Stepwise changes to a nanobody against an EexN family lipoprotein

The target is an EexN family lipoprotein from Piscirickettsiaceae, shown here as the sequence used, which may be one domain of it: MIKNTSKLALAATVALLVGACSEATRSPDWYIQHTHAQANKFTECQQKPELKESPNCIAAVEAEVVISKGNEAIKAYLDEKGLKREL
The starting nanobody, with residues numbered sequentially along the chain: EVQLVESGGGLVQPGGSLRLSCAASGSISNILYMAWYRQAPGKGRELVAGIRSNGGTRYADSVKGRFTISRDNAKNTLYLQMNSLRPEDTAVYYCAFLEILGRPIRFTDYWGQGTLVTVSS

Predicted structure:
Amino acid sequence: MIKNTSKLALAATVALLVGACSEATRSPDWYIQHTHAQANKFTECQQKPELKESPNCIAAVEAEVVISKGNEAIKAYLDEKGLKREL
Amino acid sequence: EVQLVESGGGLVQPGGSLRLSCAASGSISNILYMAWYRQAPGKGRELVAGIRSNGGTRYADSVKGRFTISRDNAKNTLYLQMNSLRPEDTAVYYCAFLEILGRPIRFTDYWGQGTLVTVSS
């Protein structure tokens, strides 16, 4: 009986699962709801030009259009969409 | 055609000051963000300071308290006042404007050619 074959299969499975748990993809609306997370992501995207085409950088920059207008604009945007600010 | 032109770089001793300027030529309608970046030899580009359209500012930790970003919206001009300069501030400094365009939403970065700042005794 080949006992080492089952150990190799388990190791490969774990590696695949770890790769699937990378950063979640967020929408522009999500960043408008989570403005401190948007501020951190936006700054990262401006510092690292290689990230500019990533989905989360695009979304964070799109959210900046609303956020840069101030809290009244954020509230109006989210109210129109039936969304609330989150932490 | 939009062009950004930096000025104010040069050679300065440690502890000295420089004022960088960045002027836009041409029409830019919706500037969302204006910033200064720098790149030292053999290193990646880093944010030095940025200013949002609402006036909110952000600074790299290494320059806080020494550098001040400001803008003149009437002239489409960005400034960086650099005080208490250190040898590690030696870099090529670039200005960048982020413009937002129509629908679908598109973003265009405009970059200057860079101005060299050398801090050396």
Every structure and every binding outcome below is computed, not measured.

The first step makes one change in CDR2, N54->Y, and the variant comes out ahead in the prediction, so it becomes the incumbent. In the starting design, the side chain of N54 hydrogen-bonds to the backbone of target S68 and rests against that residue. Y54 keeps a link to S68, now backbone to backbone, and its side chain also reaches target K69. Nearby, binder R52 gains contact with target I67 and S68, while S53 gives up its hydrogen bond to S68. A likely reason for the gain is size: tyrosine offers more surface than asparagine.

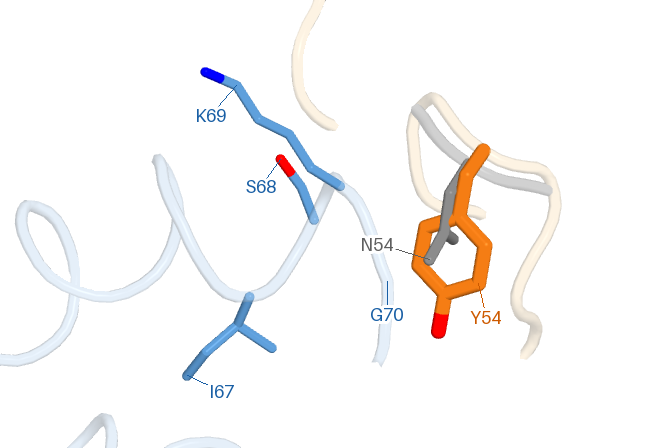
Close-up of N54Y, with the old side chain gray, the new one orange and target residues I67, S68, K69 and G70 blue; the old binder is laid onto the new pose. The close-ups each come from a single predicted structure, whose polar contacts are dashed; only those that persist from model to model count as bonds in the text.

Next come three changes together, L32->N in CDR1 plus L98->F and F107->L in CDR3. This variant is predicted to bind far worse, and the incumbent stays. There, L32 sits against target E64 and V65, L98 against F42, and F107 against V61, E62 and V65. With all three replaced, the model finds no placement it trusts, so there are no new contacts to read. Polar asparagine may suit the spot beside V65 poorly, but the three effects cannot be separated.

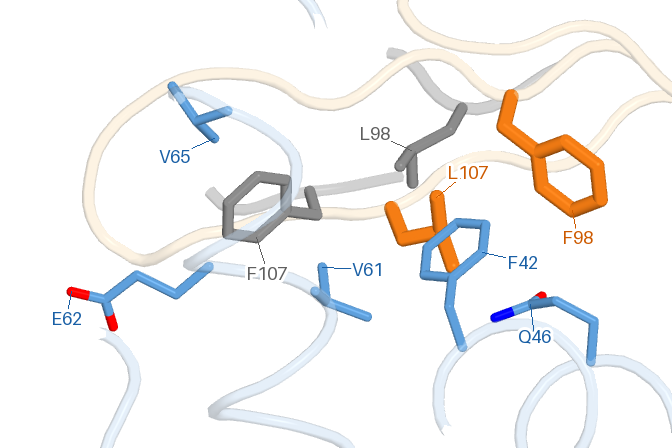
Close-up of L98F and F107L, with target residues F42, Q46, V61, E62 and V65.

The next step pairs two CDR2 changes with one in CDR3: Y54->L + R58->L + F107->V. The modelled interface deteriorates, and the incumbent is kept. L54 still touches target S68 but loses K69 and the backbone hydrogen bond. R58 had hydrogen bonds to the backbone of A39 and to N40 and T43; L58 only rests on T43. V107 keeps V61 but not E62 or V65. Each new side chain is smaller than the old one, which may explain the thinner contact, though no single change can be blamed.

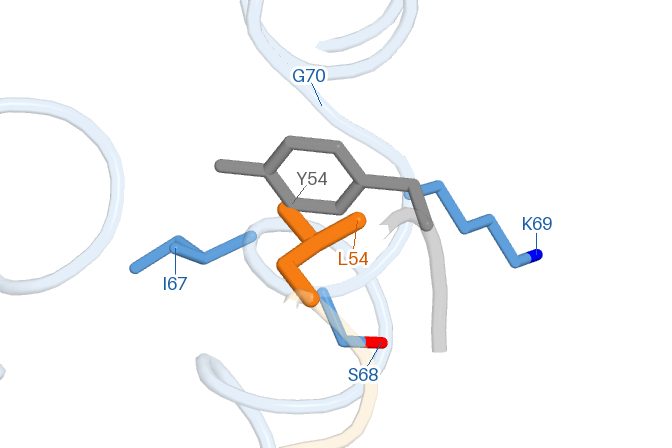
Close-up of Y54L, with target residues I67, S68, K69 and G70.

A single CDR2 change follows, S53->I, and predicted affinity is essentially unchanged. The incumbent therefore keeps its serine. S53 hydrogen-bonds through its side chain to the backbone of target S68; I53 cannot do that, but lies against the same residue instead. Hydrophobic contact may roughly repay the lost hydrogen bond.

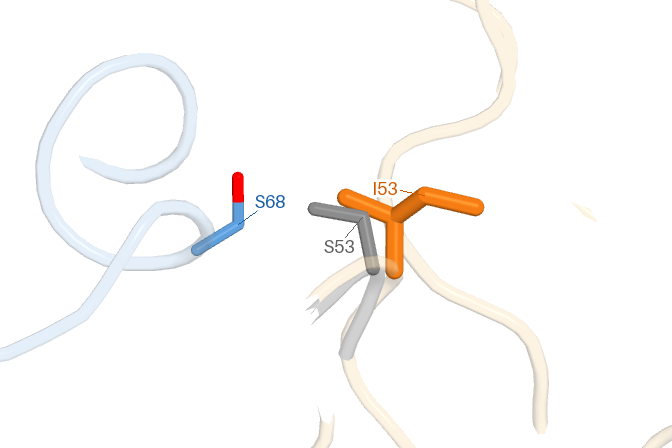
Close-up of S53I, with target residue S68.

Position 53 changes again, now with two CDR3 residues: S53->T + L98->D + F107->I. The variant ranks far worse, leaving the incumbent in place. No reliable pose emerges, so the fate of the old contacts with target S68, F42 and the V61, E62, V65 patch is unknown. One plausible problem is D98, which puts a negative charge where leucine met the aromatic ring of F42. The other two changes may contribute as well.

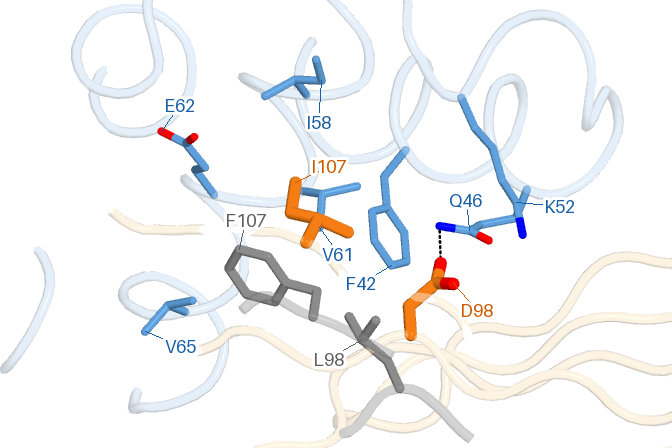
Close-up of L98D and F107I, with target residues F42, Q46, K52, I58, V61, E62 and V65.

The following step combines Y54->L in CDR2 with I105->T and R106->D in CDR3. It comes out behind in the prediction, and the incumbent carries on. L54 still lies against target S68 and K69, but the backbone hydrogen bond to S68 is gone. In the incumbent, neither I105 nor R106 holds a steady contact; T105 only grazes I58 and E62, and D106 still meets nothing. Elsewhere R58 loses its hydrogen bond to T43, and F107 loses E62 while P104 gains it. These shifts are modest, and they do not show which change costs most.

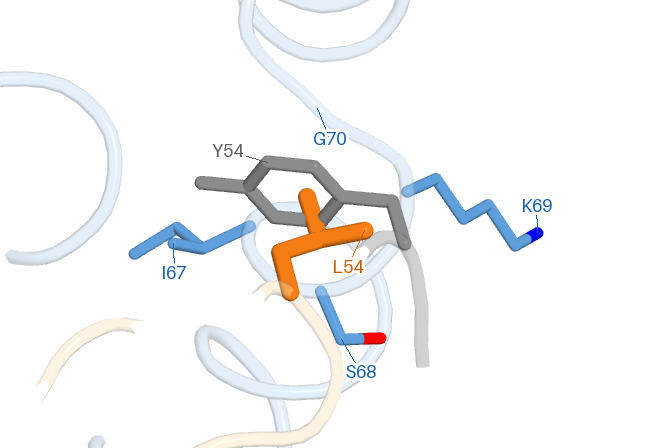
Close-up of Y54L, with target residues I67, S68, K69 and G70.

Now CDR1 is changed alone, Y33->L. Predicted affinity decreases sharply, so the tyrosine stays in the incumbent. Y33 rests against target F42, and with leucine the model has no trustworthy pose to offer. Leucine is hydrophobic but has no aromatic ring, which suggests that the ring matters beside F42.

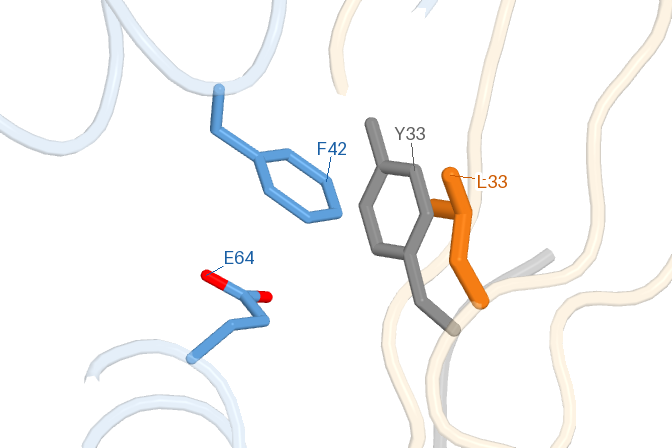
Close-up of Y33L, with target residues F42 and E64.

Three CDR2 changes come next, R52->I + Y54->F + R58->H, and the result is predicted to bind much worse. The incumbent remains. Its R52 forms a salt bridge with target E64, hydrogen-bonds to Q38 and touches I67 and S68. Isoleucine has no charge with which to answer E64, a probable part of the loss. Since the model settles on no dependable pose, the shares of F54 and H58 stay unknown.

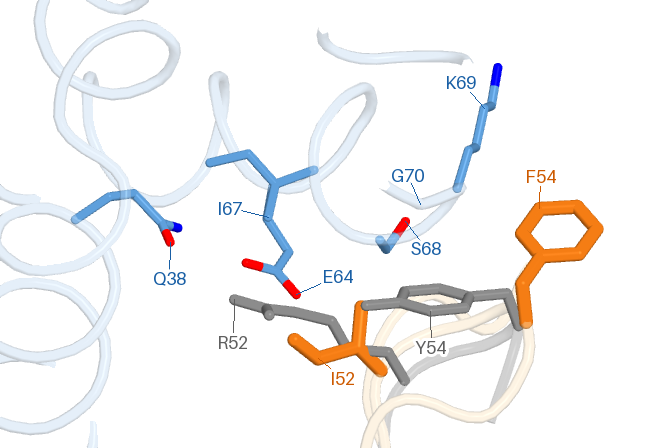
Close-up of R52I and Y54F, with target residues Q38, E64, I67, S68, K69 and G70; the variant is laid onto the earlier design's pose.

Position 58 in CDR2 is then changed by itself, R58->W. The variant ranks level with the incumbent, which is retained. W58 gives up arginine's hydrogen bonds to the backbone of target A39 and to N40 and T43, and lies against T43 and Q47 instead. Around it, Y33 gains contact with Q46, and the side chain of Y37, a framework residue, now hydrogen-bonds to the backbone of Q46. The broad aromatic surface of tryptophan may make up for the lost hydrogen bonds.

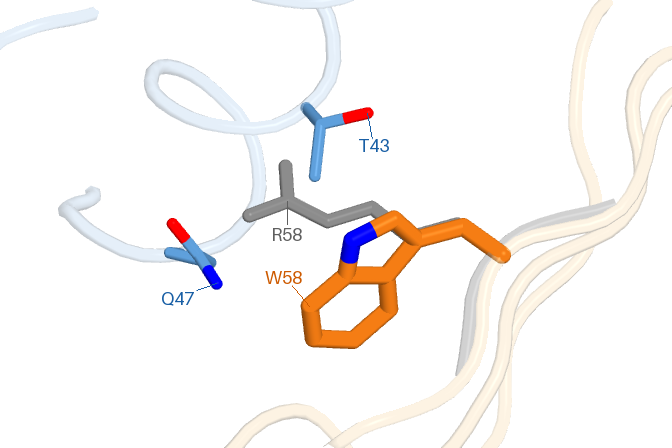
Close-up of R58W, with target residues T43 and Q47; the old binder is laid onto the new pose.

The next variant carries Y54->L + R58->L in CDR2 and L98->I in CDR3. It ranks far worse, and the incumbent is unchanged. Y54 had met target S68 and K69, R58 had bonded with A39, N40 and T43, and L98 had touched F42; none of this can be followed, because the predicted pose is not reliable. Isoleucine is as hydrophobic as leucine and of similar size, so the contacts alone don't explain so large a drop.

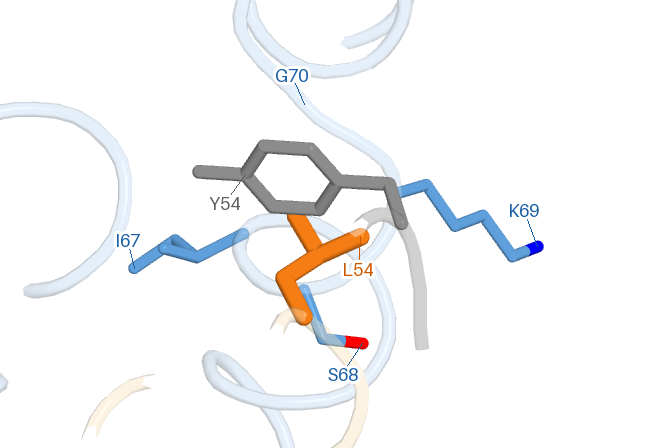
Close-up of Y54L, with target residues I67, S68, K69 and G70.

This step joins R52->K in CDR2 to L98->R and F107->A in CDR3. The modelled interface deteriorates badly, and the incumbent holds. K52 keeps the positive charge that R52 sets against target E64, so loss of charge there is not the answer. Alanine, however, is far smaller than the phenylalanine that covers V61, E62 and V65, and that may cost contact. With no dependable pose, this remains a guess, and R98 beside F42 could matter too.

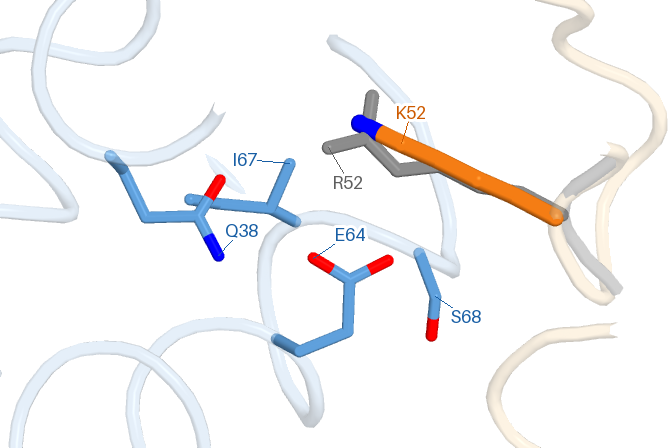
Close-up of R52K, with target residues Q38, E64, I67 and S68; the variant is laid onto the earlier design's pose.

In CDR3, F107->H is tried alone. There is no real movement in the prediction, and the incumbent keeps phenylalanine. H107 still touches target V61 but loses E62 and V65, while the backbone of L32 gains a hydrogen bond to S68. Histidine also has an aromatic ring, which may be enough to hold the V61 contact.

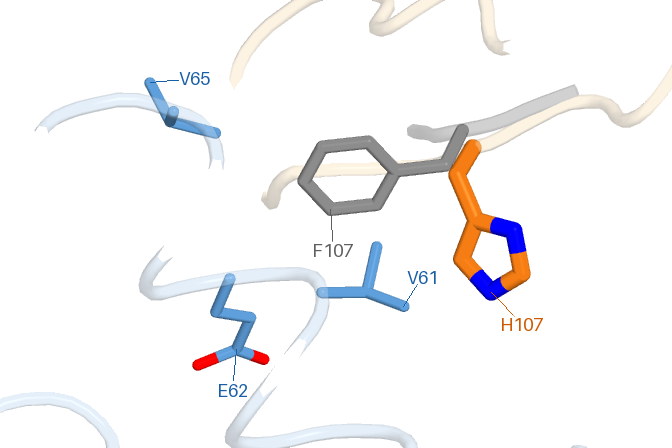
Close-up of F107H, with target residues V61, E62 and V65.

CDR1 is changed once more, Y33->K. This variant is predicted to bind far worse, so Y33 remains in the incumbent. Lysine replaces the ring that rests on target F42 with a flexible, charged chain, and the model again gives no pose worth trusting. Like leucine before it, lysine lacks an aromatic ring, the simplest shared explanation.

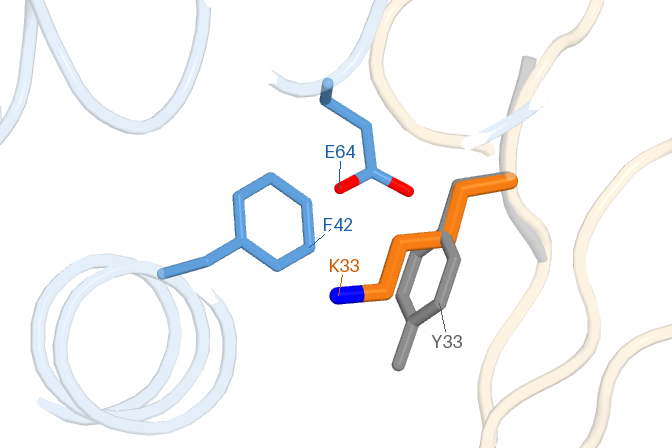
Close-up of Y33K, with target residues F42 and E64; the variant is laid onto the earlier design's pose.

Two CDR2 changes and one in CDR3 come together here: R52->G + S53->K + L98->A. The variant ranks worse, and the incumbent is kept. G52 has no side chain to form the salt bridge with target E64 or the hydrogen bond to Q38, which probably hurts. K53 makes only slight contact with S68, and A98 only slight contact with F42 and Q46. The whole pose shifts: F107 moves onto F42 and K52, D109 gains a hydrogen bond to Q46, and R58 loses its bonds to A39 and T43.

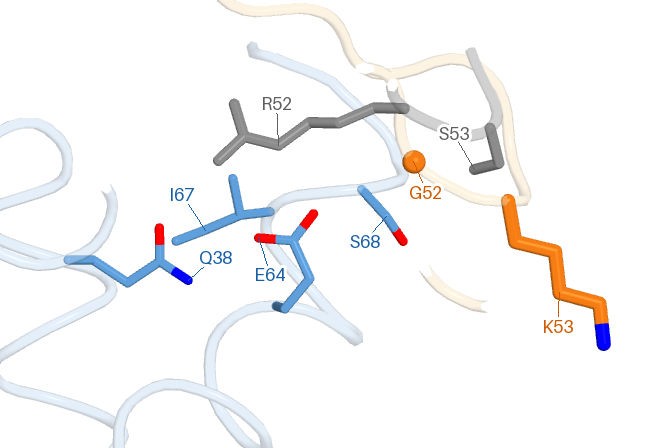
Close-up of R52G and S53K, with target residues Q38, E64, I67 and S68.

L32->F is a lone change in CDR1, and the prediction barely separates it from the incumbent, which stays. F32 keeps leucine's contacts with target E64 and V65 and adds S68, while R52 loses I67. Both side chains are hydrophobic, which may be why either is tolerated beside V65.

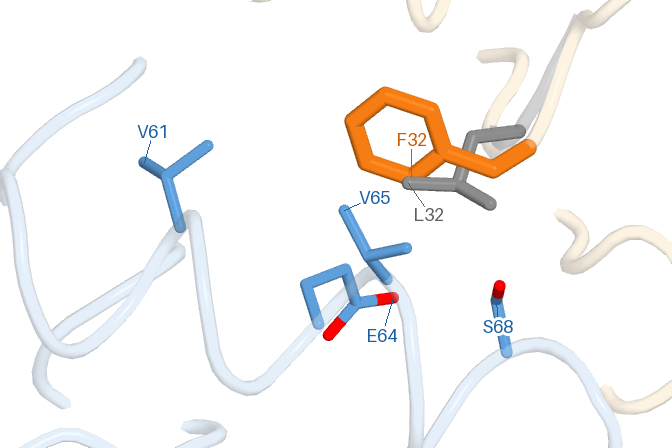
Close-up of L32F, with target residues V61, E64, V65 and S68.

The next step takes Y54->E + R58->I in CDR2 with F107->Y in CDR3. Predicted affinity decreases by a wide margin, and the incumbent survives. The old contacts ran from Y54 to target S68 and K69, from R58 to A39, N40 and T43, and from F107 to V61, E62 and V65. Without a credible pose for the variant, the contacts cannot say which replacement does the damage.

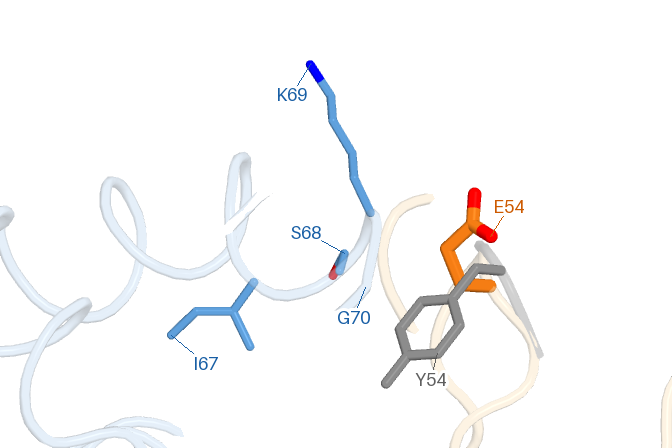
Close-up of Y54E, with target residues I67, S68, K69 and G70.

S53->I returns, now with R58->N in CDR2 and R106->S in CDR3. The variant comes out far ahead in the prediction, and all three changes join N54->Y in the new incumbent. I53 lies against target S68 as before. N58 drops arginine's hydrogen bonds and rests on T43, while S106, like R106, has no steady contact. The pose shifts, so that Y33 gains Q46, the Y37 side chain hydrogen-bonds to the backbone of Q46, and L47 moves from T43 to Q46. S53->I alone had made little difference, but the other two were never tried alone, and the contacts do not account for so large a gain.

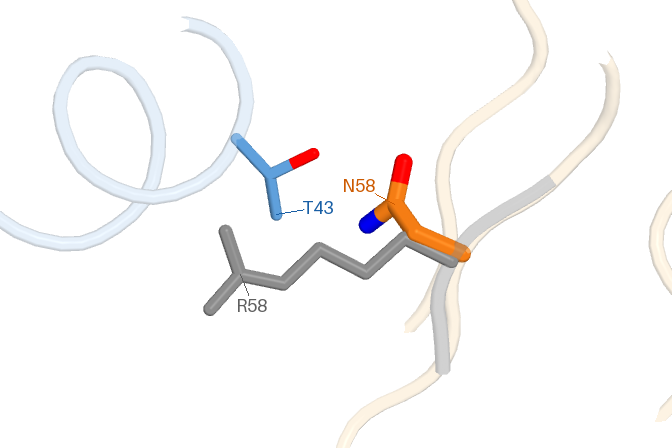
Close-up of R58N, with target residue T43; the old binder is laid onto the new pose.

From this incumbent, N58->V in CDR2 is joined by F107->D and D109->E in CDR3. The variant ranks worse, and the incumbent stands. V58 still rests on target T43, and E109 keeps the salt bridge that D109 makes with K52. The clearer difference is at 107, where phenylalanine sits against I58 and V61 but aspartate hardly meets V61. A negative charge probably suits that hydrophobic pair poorly, though the changes were not tested apart.

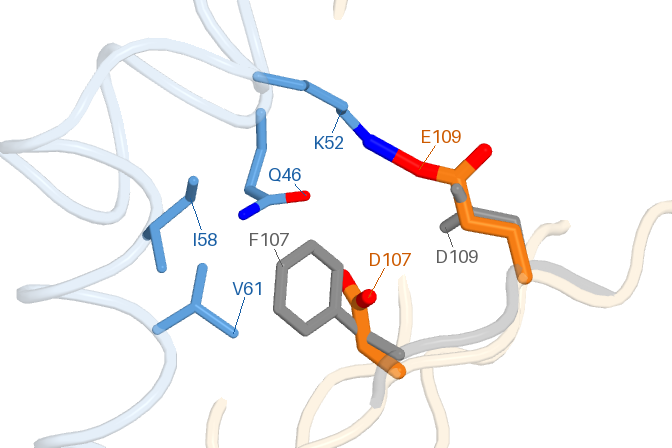
Close-up of F107D and D109E, with target residues Q46, K52, I58 and V61.

The overall best is therefore the starting nanobody with S53->I, N54->Y, R58->N and R106->S, predicted to bind far better than the start: EVQLVESGGGLVQPGGSLRLSCAASGSISNILYMAWYRQAPGKGRELVAGIRIYGGTNYADSVKGRFTISRDNAKNTLYLQMNSLRPEDTAVYYCAFLEILGRPISFTDYWGQGTLVTVSS

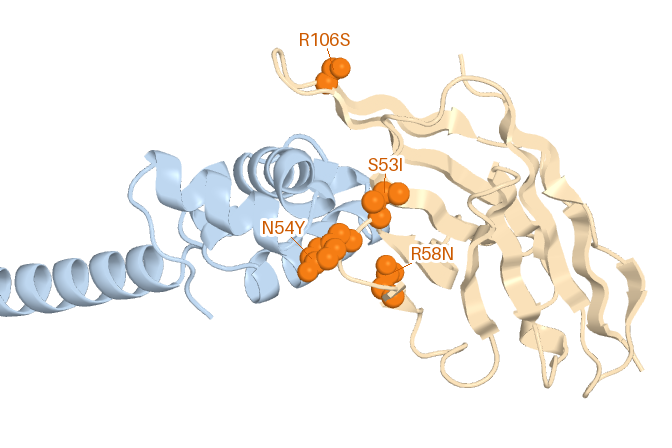
The whole final complex, with the target pale blue, the binder pale orange, and the side chains that differ from the start shown as orange spheres.

What does this target want from a binder? The predictions most clearly favor an aromatic residue at 33, set against target F42, since leucine and lysine each fail there alone. At 54 they favor tyrosine, which beats asparagine directly and in the final model reaches I67, S68, G70 and N71; leucine, phenylalanine and glutamate appear only in losing combinations. Position 32 accepts leucine or phenylalanine beside V65, and position 53 accepts serine or isoleucine against S68.

Other lessons are less certain, because changes came together. Arginine at 52 looks worth keeping for its salt bridge with E64 and hydrogen bond to Q38, as every variant without it ranks lower. Leucine at 98, against F42, looks the same: no replacement does well, whether larger, smaller or charged. At 107 an aromatic side chain over V61 seems the safer choice; histidine alone is tolerated, while aspartate falls in a losing set. Position 58 is more forgiving, with tryptophan matching arginine and asparagine belonging to the best design. D109 is best left to pair with K52. Above all, the predictions advise against removing the ring at 33, and they give good reason to avoid placing charge at 98 or giving up the charge at 52.